Mutations in an antibody Fv against a bacterial MoaD/ThiS family protein

Target, a MoaD/ThiS family protein: MHDGSKTIRVTVRLFTGLDKDVGEVGQNPRDGITLNLPKGTRLRKLTKMLDLPDRYSLAYFVNGKQVGLLRKLRDGDEVACLRPSAGG

Starting Fv, numbered sequentially along each chain: VH: QVQLVQSGAEVKKPGASVKVSCKASGYNFGDSWAHWVRQAPGQGLEWMGYIFPELNIIEYNQKFKDRVTMTRDTSTSTVYMELSSLRSEDTAVYYCAREYYEGGSIAYWGQGTLVTVSS VL: DVVMTQSPLSLPVTLGQPASISCRSSQSLLTSDGYNLLHWFQQRPGQSPRRLIYKVSNRDSGVPDRFSGSGSGTDFTLKISRVEAEDVGVYYCSQTLQNTQTFGGGTKVEIK

Co-folded model of the target and the binder:
């Protein structure tokens, strides 16, 4: 049973080759990795848990909007991670 | 094998619009940045913008922002660029191109589409 | 926008001799990660552009090793150690440091 008062559930989709960089997972990273996280978890923690390469240089979107690493995740969030087109 | 096949040449009058298509194959279409770049006769390359098809993330060169629209159809692996309010100086070869995850560097180019704007 | 300035605009060369093309940017292309986001393209007569070199010095697959790139910050060079007939065309540098990508004006390489 999912306990929404203490945990949140998020879906993470990885693009631009990131789906292959996180190693072997039991789920398809392109279609979505489901993660159960403590309530209050920020995006930065999620990126560390997945061991994403160059995580400070990636582009992150939550529910279709670009966000920074300090974004607080919410139950049902869909997170997309990709390599941006521009440097900087 | 990556291929980017563009629609054929077009002749337009000033004030009209043109929509150029670019069909991709050989790669995961939705998972690559697609770019549009144009080249006026005898001139250099001019970047117009990019799109990430899976997420529909789009940025335009500010020069074209009010006249360009980029779209895609993921079911046919096709990106489109529409340029409106055409002028004679819009006469150019229009290229679609794909980025290969190397700092924005464009790696693959379509064959180009000549758009001629003449009165 | 980052302005990219190439020289020379026209470069007549003798077959088998070296050629050198300069590209200068209006601001540094060096990222905090230590990479310079400067790239080189070749456009043969009547063809689409082709990437030669990315991030200053990395040759693309199938690019002959007579092509090399160097430089850092604002000053970059493309060299062809021994020009061949197939090297005729226009060469462009580009930067991808900013969202709006910009290209140099081109250098036309011709056999004299």
């Amino acid at each position: 049973m999912h306990d929404g008062s203490k945990t949140i559930r998020v879906t993470v989709r990885l693009f631009t080759g990131l789906d292959k960089d996180v190693g072997e997972v039991g789920q398809n990273p392109r279609d979505g990795i489901t993660l159960n996280l403590p309530k209050g978890t920020r995006l930065r923690k999620l990126t560390k848990m997945l061991d994403l390469p160059d995580r400070y240089s990636l582009a992150y979107f939550v529910n279709g909007k670009q966000v920074g690493l300090l974004r607080k995740l919410r139950d049902g969030d869909e997170v997309a991670c990709l390599r941006p087109s521009a440097g900087g | 094998q990556v291929q980017l096949v563009q629609s054929g040449a077009e002749v337009k009058k000033p004030g009209a619009s043109v929509k150029v298509s670019c069909k991709a194959s050989g790669y995961n279409f939705g998972d690559s940045w697609a770019h549009w770049v144009r080249q006026a006769p005898g001139q250099g390359l001019e970047w117009m913008g990019y799109i990430f098809p899976e997420l529909n993330i789009i940025e335009y060169n500010q020069k074209f922002k009010d006249r360009v629209t980029m779209t895609r159809d993921t079911s046919t692996s096709t990106v489109y660029m529409e340029l409106s309010s055409l002028r004679s100086e819009d006469t150019a070869v229009y290229y679609c191109a794909r980025e290969y995850y190397e700092g924005g560097s464009i790696a693959y180019w379509g064959q180009g589409t000549l758009v001629t704007v003449s009165s | 926008d980052v302005v990219m300035t190439q020289s020379p605009l026209s470069l007549p060369v003798t077959l088998g001799q070296p050629a050198s093309i300069s590209c200068r940017s209006s601001q540094s292309l060096l990222t905090s990660d230590g990479y310079n986001l400067l790239h080189w393209f070749q456009q043969r007569p009547g063809q689409s552009p082709r990437r030669l070199i990315y991030k200053v010095s990395n040759r693309d697959s199938g690019v002959p090793d007579r092509f090399s790139g160097s430089g850092s910050g604002t000053d970059f060079t493309l060299k062809i150690s021994r020009v061949e007939a197939e090297d005729v065309g226009v060469y462009y540098c580009s930067q991808t440091l900013q969202n709006t990508q910009t290209f140099g004006g081109g250098t036309k390489v011709e056999i004299k």

Every structure and outcome below reflects a computational prediction of the interface, not an experimental measurement.

Candidate 1. Light Thr31→Ile was predicted to leave binding essentially unchanged. This CDR-L1 threonine had no consistent contact with the target, and isoleucine only grazed target Gly87. The added hydrophobic surface apparently found little to cover, and the starting design remained the parent.

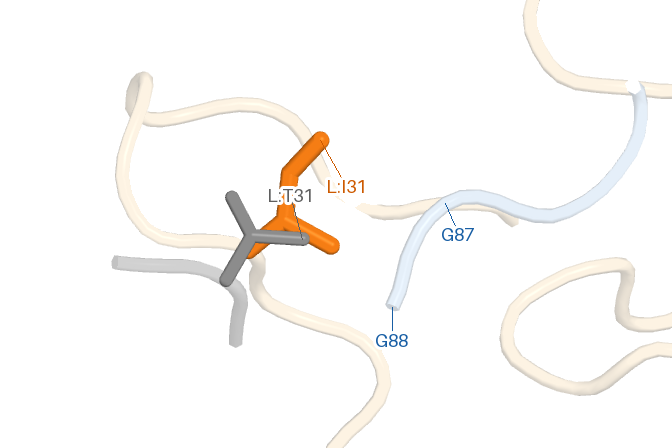
Light Thr31→Ile near target Gly87 and Gly88, with the old side chain in gray, the new one in orange and target residues in blue. In every panel, a dashed line is a polar contact in that particular model; the text counts only contacts that most of the models share.

Candidate 2. Light Thr96→Arg and light Leu97→Val, both in CDR-L3, were together predicted to impair binding. In the parent, both residues formed backbone hydrogen bonds with the backbone of target Gly87, in the C-terminal tail. The candidate could not be placed reliably on the target. A long, charged arginine or a β-branched valine might have disturbed that close backbone pairing, but their effects could not be separated. Neither was kept.

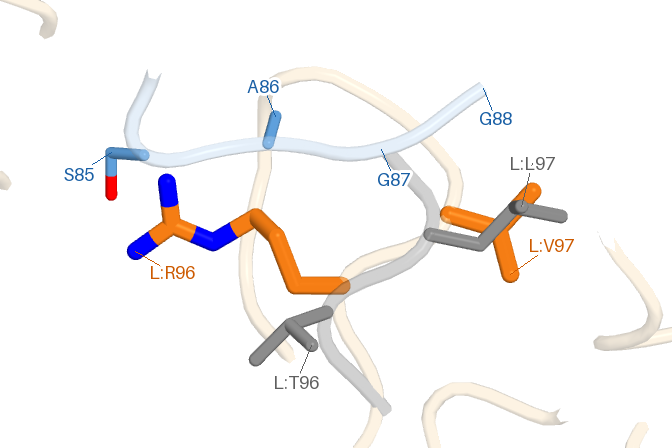
Light Thr96→Arg and Leu97→Val, overlaid on the parent's pose beside target Ser85 through Gly88.

Candidate 3. Light Leu37→Phe with light Leu97→Ile was predicted to boost binding greatly. In CDR-L1, Leu37 had only brushed target Gly87, whereas phenylalanine packed against it. Glycine leaves its backbone exposed, which may suit a flat aromatic ring. At light position 97, the backbone hydrogen bond moved from target Gly87 to Gly88. Heavy His35 gained a hydrogen bond to target Ser85 as heavy Gly104 lost its own, light Thr31 settled against target Gly87, and heavy Leu55 replaced heavy Trp33 against target Leu82. Neither mutation could be credited alone, and both passed into the new parent.

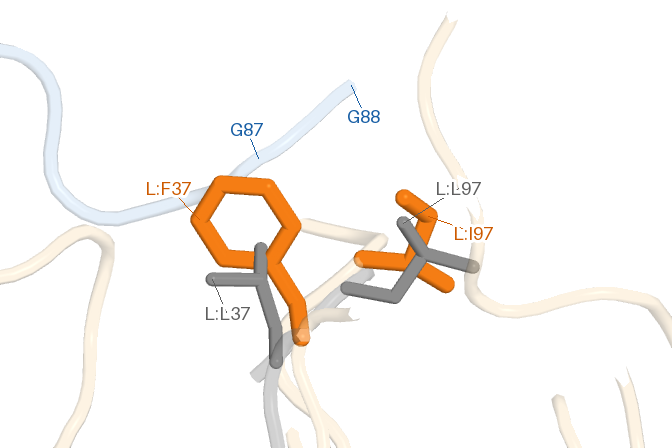
Light Leu37→Phe and Leu97→Ile with target Gly87 and Gly88.

Candidate 4. Light Thr31→Ile, made on the new parent, was predicted to diminish binding. Threonine now packed against target Gly87, and isoleucine reduced this to a marginal contact. Packing against target Leu82 also passed from heavy Leu55 back to heavy Trp33. The previously neutral mutation probably mattered here because there was now a contact to lose. The parent was retained.

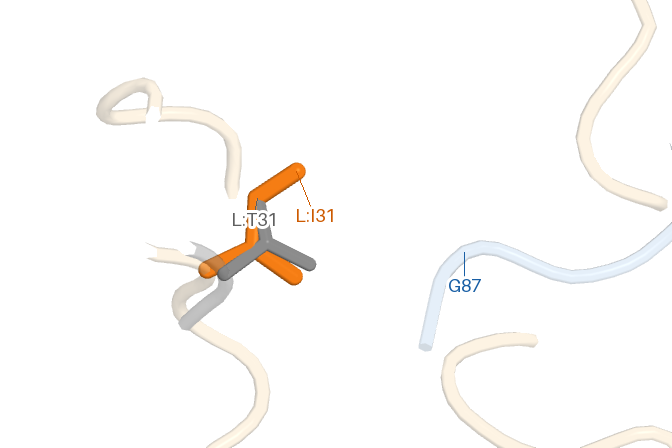
Light Thr31→Ile beside target Gly87.

Candidate 5. With heavy Asn28→Arg and light Phe37→Leu, the Fv was predicted to bind much worse. In CDR-H1, Asn28 had only skimmed target Arg30. Arginine formed a salt bridge with target Asp19 but also lay against Arg30, where repulsion may have offset the gain. Light Leu37 still packed against target Gly87, yet light Thr31 lost its packing there and light Ile97 lost its backbone bond to target Gly88. Either the crowded positive charges or the missing ring could have been responsible, and the candidate was dropped.

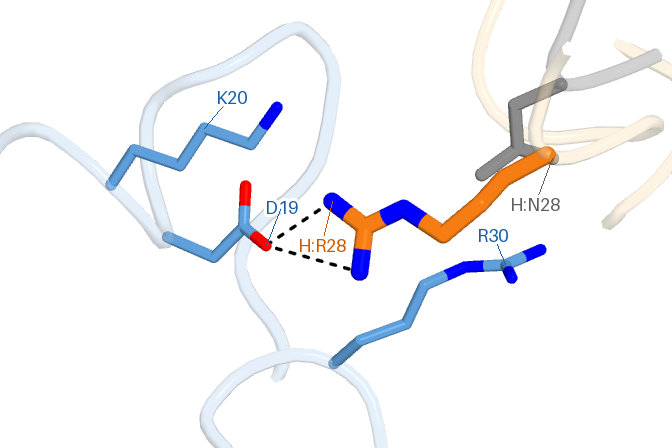
Heavy Asn28→Arg with target Asp19, Lys20 and Arg30.

Candidate 6. Heavy Gly103→Val, in CDR-H3, was predicted to impair binding severely. The glycine had lain lightly along target Pro84 through Gly87, and with valine no dependable binding arrangement emerged. A branched side chain may have crowded the tail, or the loop may have needed backbone angles that favor glycine. Gly103 stayed.

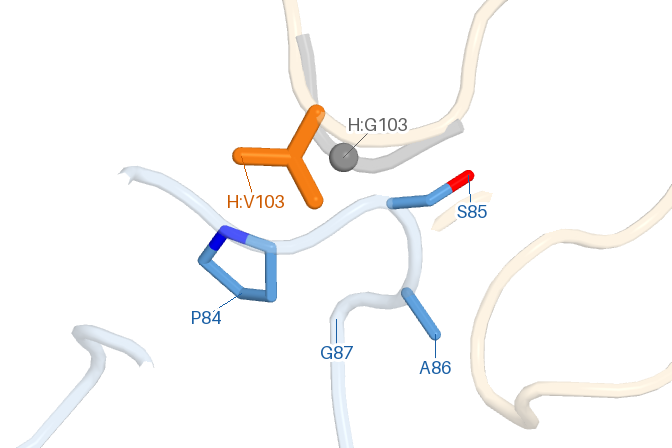
Heavy Gly103→Val alongside target Pro84, Ser85, Ala86 and Gly87.

Candidate 7. Heavy Leu55→Arg and light Asn99→Asp were predicted to diminish binding sharply. Leu55, in CDR-H2, had rested against target Phe15 and Leu82, while Asn99, in CDR-L3, had just reached target Ala86. The candidate's placement was too uncertain to assign new contacts. Putting a charge on a hydrophobic patch was a plausible cost, although the aspartate could also have contributed. Both were discarded.

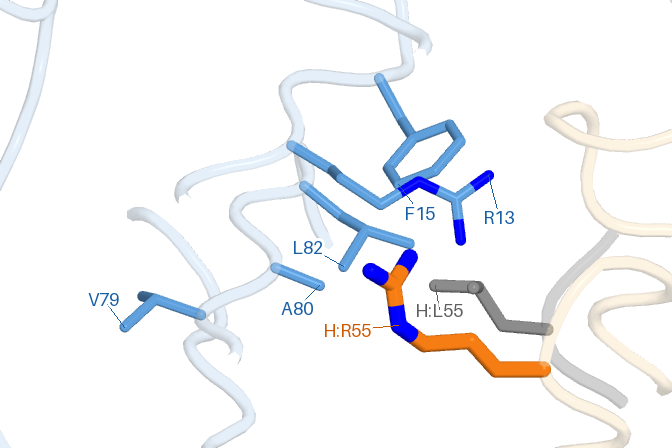
Heavy Leu55→Arg, overlaid on the parent's pose near target Arg13, Phe15 and Leu82.

Candidate 8. Light Ser32→Gly was predicted to make no appreciable difference to binding. Neither residue held a lasting target contact from this CDR-L1 position, so removing the side chain appeared to cost nothing at the interface. The parent kept serine.

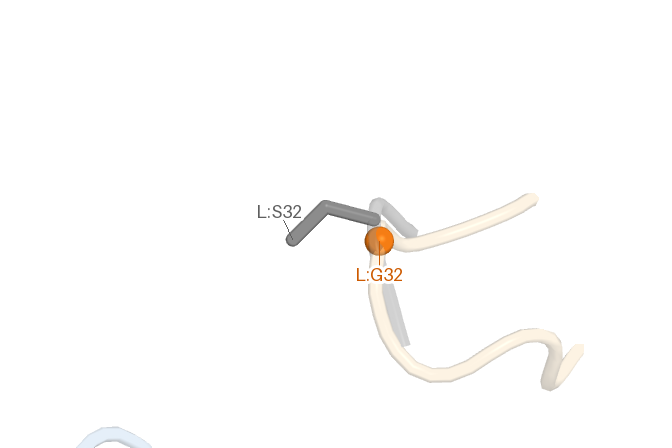
Light Ser32→Gly, with no target residue close enough to draw.

Candidate 9. The combination of heavy Tyr101→Phe and light Phe37→Trp was predicted to bind far worse. Tyr101, in CDR-H3, had packed against target Thr16 and Gly17, and Phe37 against target Gly87. Although both positions stayed aromatic, the candidate had no well-defined position on the target. Tryptophan may have been too large beside the tail, or the tyrosine hydroxyl may have mattered. Neither mutation was carried forward.

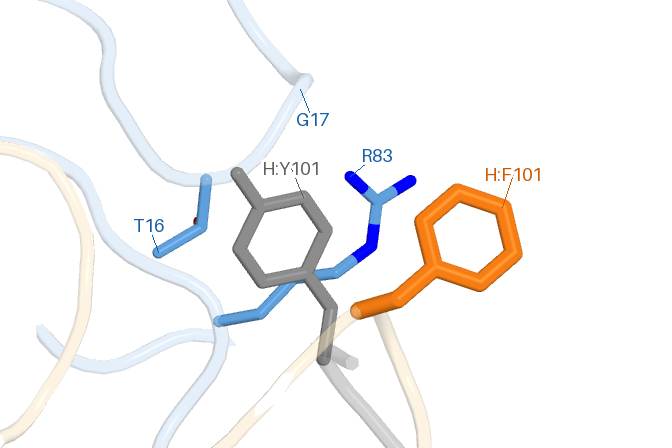
Heavy Tyr101→Phe with target Thr16, Gly17 and Arg83.

Candidate 10. Heavy Leu55→Tyr was predicted to impair binding greatly. Leucine had fitted against target Phe15 and Leu82, whereas tyrosine gave no trustworthy complex. Read alongside the arginine in candidate 7, this single mutation suggested that the site favored a compact nonpolar side chain over a larger one with a polar end. Leucine was retained.

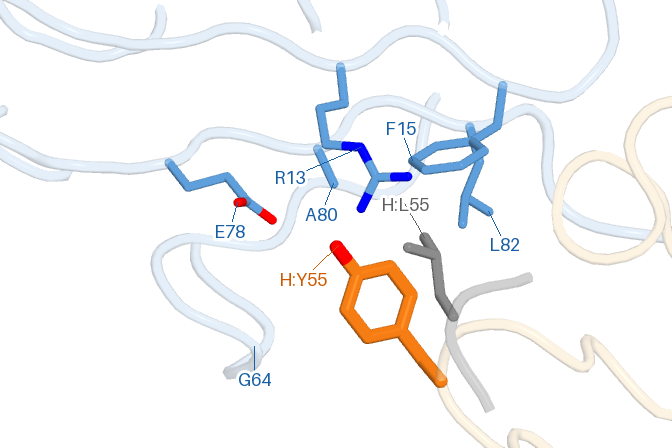
Heavy Leu55→Tyr among target residues including Arg13, Phe15, Ala80 and Leu82.

Candidate 11. With heavy Tyr50→Phe, the Fv was predicted to bind about as well as the parent. Both rings packed against target Ser85 from CDR-H2, so the hydroxyl appeared dispensable. The parent stayed as it was.

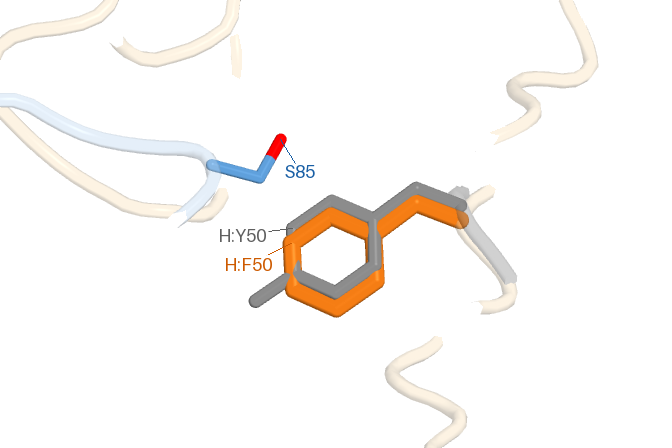
Heavy Tyr50→Phe beside target Ser85.

Candidate 12. Heavy Ile106→Ser with light Ile97→Leu was predicted to improve binding. Heavy position 106, in CDR-H3, had no stable target contact before or after. Light position 97 gave up its backbone bond to target Gly88 and made no steady replacement. The Fv shifted on the target, bringing heavy Trp33 against target Phe61 and Leu82, and heavy His35 against target Gly88. Heavy Tyr50 lost its packing with target Ser85, as did light Thr31 and Phe37 with target Gly87. The benefit was probably indirect, perhaps through better burial of the target's hydrophobic strand residues, and could not be assigned to either mutation. This candidate became the parent.

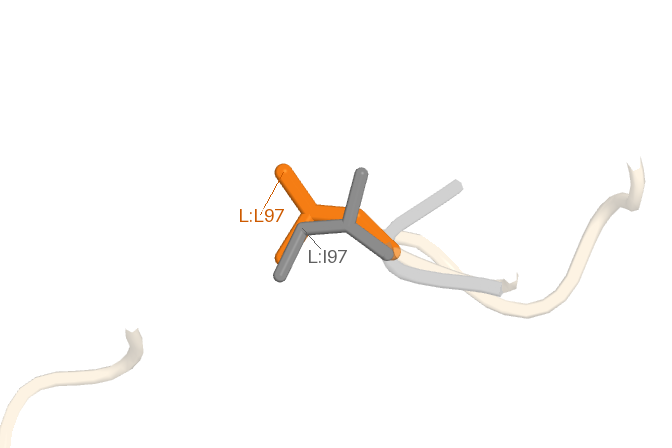
Light Ile97→Leu, with the previous binder overlaid on the new pose and no target residue near enough to draw.

Candidate 13. Heavy Asp31→Ser and light Tyr35→Phe were predicted to diminish binding. Despite lying near the like charge of target Asp19, Asp31 in CDR-H1 had formed a salt bridge with target Arg30, bonded to the backbone of target Thr16 and packed against target Phe15. Serine kept only faint contact with those three. In CDR-L1, Phe35 still lay against target Asp54 but lacked tyrosine's hydrogen bond to it. Light Asn99 also lost its hold on target Pro84 and Ser85. Lost polar contacts on either chain could have explained the result, and the pair was dropped.

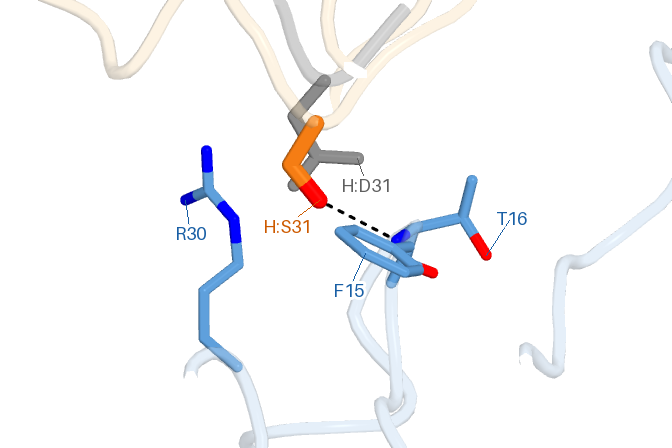
Heavy Asp31→Ser with target Phe15, Thr16 and Arg30.

Candidate 14. Carrying heavy His35→Thr and light Asn99→Tyr, the Fv was predicted to bind much worse. His35, in CDR-H1, had hydrogen-bonded to target Ser85 and packed against target Gly88, while the shorter threonine scarcely reached Ser85. Asn99 had packed against target Pro84 and bonded to the Ser85 backbone, while tyrosine lay against target Gln66 instead. Light Tyr54 and Gln101 lost tail contacts too. Loosening the tail from both chains at once was the likely cause, and neither mutation was kept.

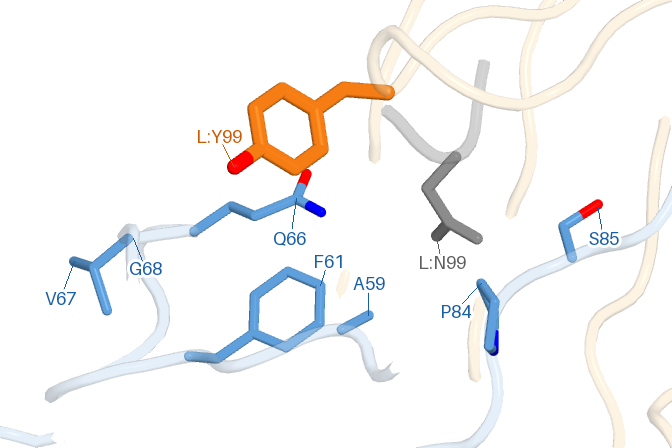
Light Asn99→Tyr near target residues including Phe61, Gln66, Pro84 and Ser85.

Candidate 15. Heavy Ser105→Lys, in CDR-H3, was predicted to boost binding. Serine had grazed target Ala86, and lysine made no persistent target contact. Heavy His35 gained packing against target Gly87, while light Asp33 and Arg51 lost hydrogen bonds to the backbones of target Arg55 and Ala86, respectively. These contacts did not explain the improvement. The mutation was kept.

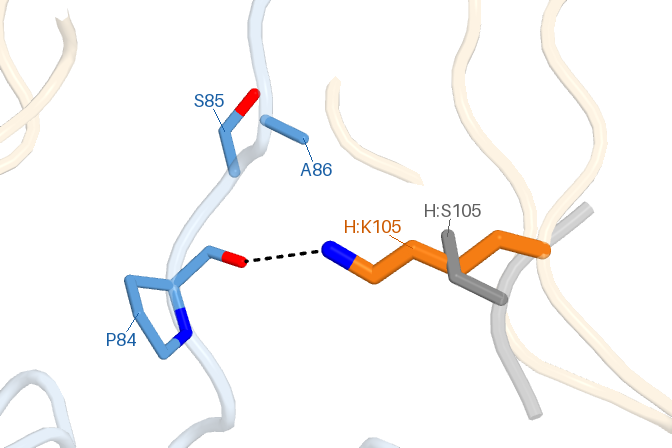
Heavy Ser105→Lys near target Pro84, Ser85 and Ala86.

Candidate 15 was the best design overall, with a confidently modelled interface, and was predicted to bind far better than the starting Fv. It carried light Leu37→Phe, heavy Ser105→Lys and heavy Ile106→Ser, with light position 97 back at its original leucine.

Final design: VH: QVQLVQSGAEVKKPGASVKVSCKASGYNFGDSWAHWVRQAPGQGLEWMGYIFPELNIIEYNQKFKDRVTMTRDTSTSTVYMELSSLRSEDTAVYYCAREYYEGGKSAYWGQGTLVTVSS VL: DVVMTQSPLSLPVTLGQPASISCRSSQSLLTSDGYNFLHWFQQRPGQSPRRLIYKVSNRDSGVPDRFSGSGSGTDFTLKISRVEAEDVGVYYCSQTLQNTQTFGGGTKVEIK

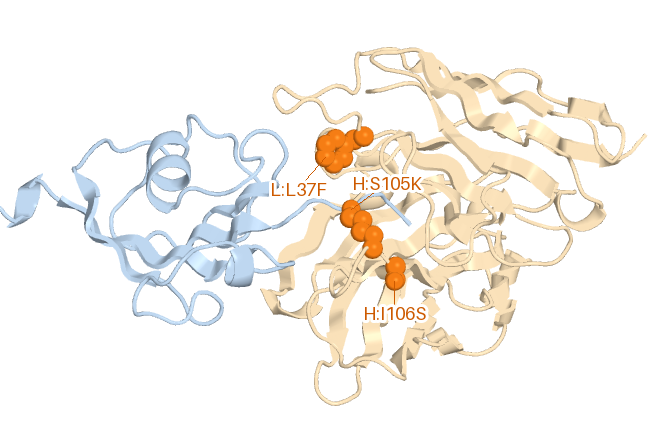
The final complex, with the target in pale blue, the binder in pale orange and side chains that differ from the start as orange spheres.

The predictions favored a binder that held the target's tail, Pro84 through Gly88, between its two chains. Polar residues at heavy His35 and Glu99 and light Thr96, Asn99 and Gln101 supplied hydrogen bonds, many to the tail's exposed backbone. Glycine suited heavy position 103. Phenylalanine at light position 37, finally packed against target Ser57 and Pro84, was present in every improved design but was never tested alone. Heavy Lys105 and Ser106 accompanied gains without steady contacts of their own.

On the target's hydrophobic patch of Phe15, Phe61 and Leu82, the favored designs placed aromatic heavy Trp33 and Phe52 and aliphatic heavy Leu55 and Ile57. They also paired an acidic heavy Asp31 with target Arg30, and the hydroxyl of light Tyr35 with target Asp54. The predictions argued most directly against added bulk at heavy positions 55 and 103, and against isoleucine at light position 31 once its threonine met the target. Paired mutations also suggested avoiding positive charge beside target Arg30 and the removal of hydrogen-bond partners around the tail.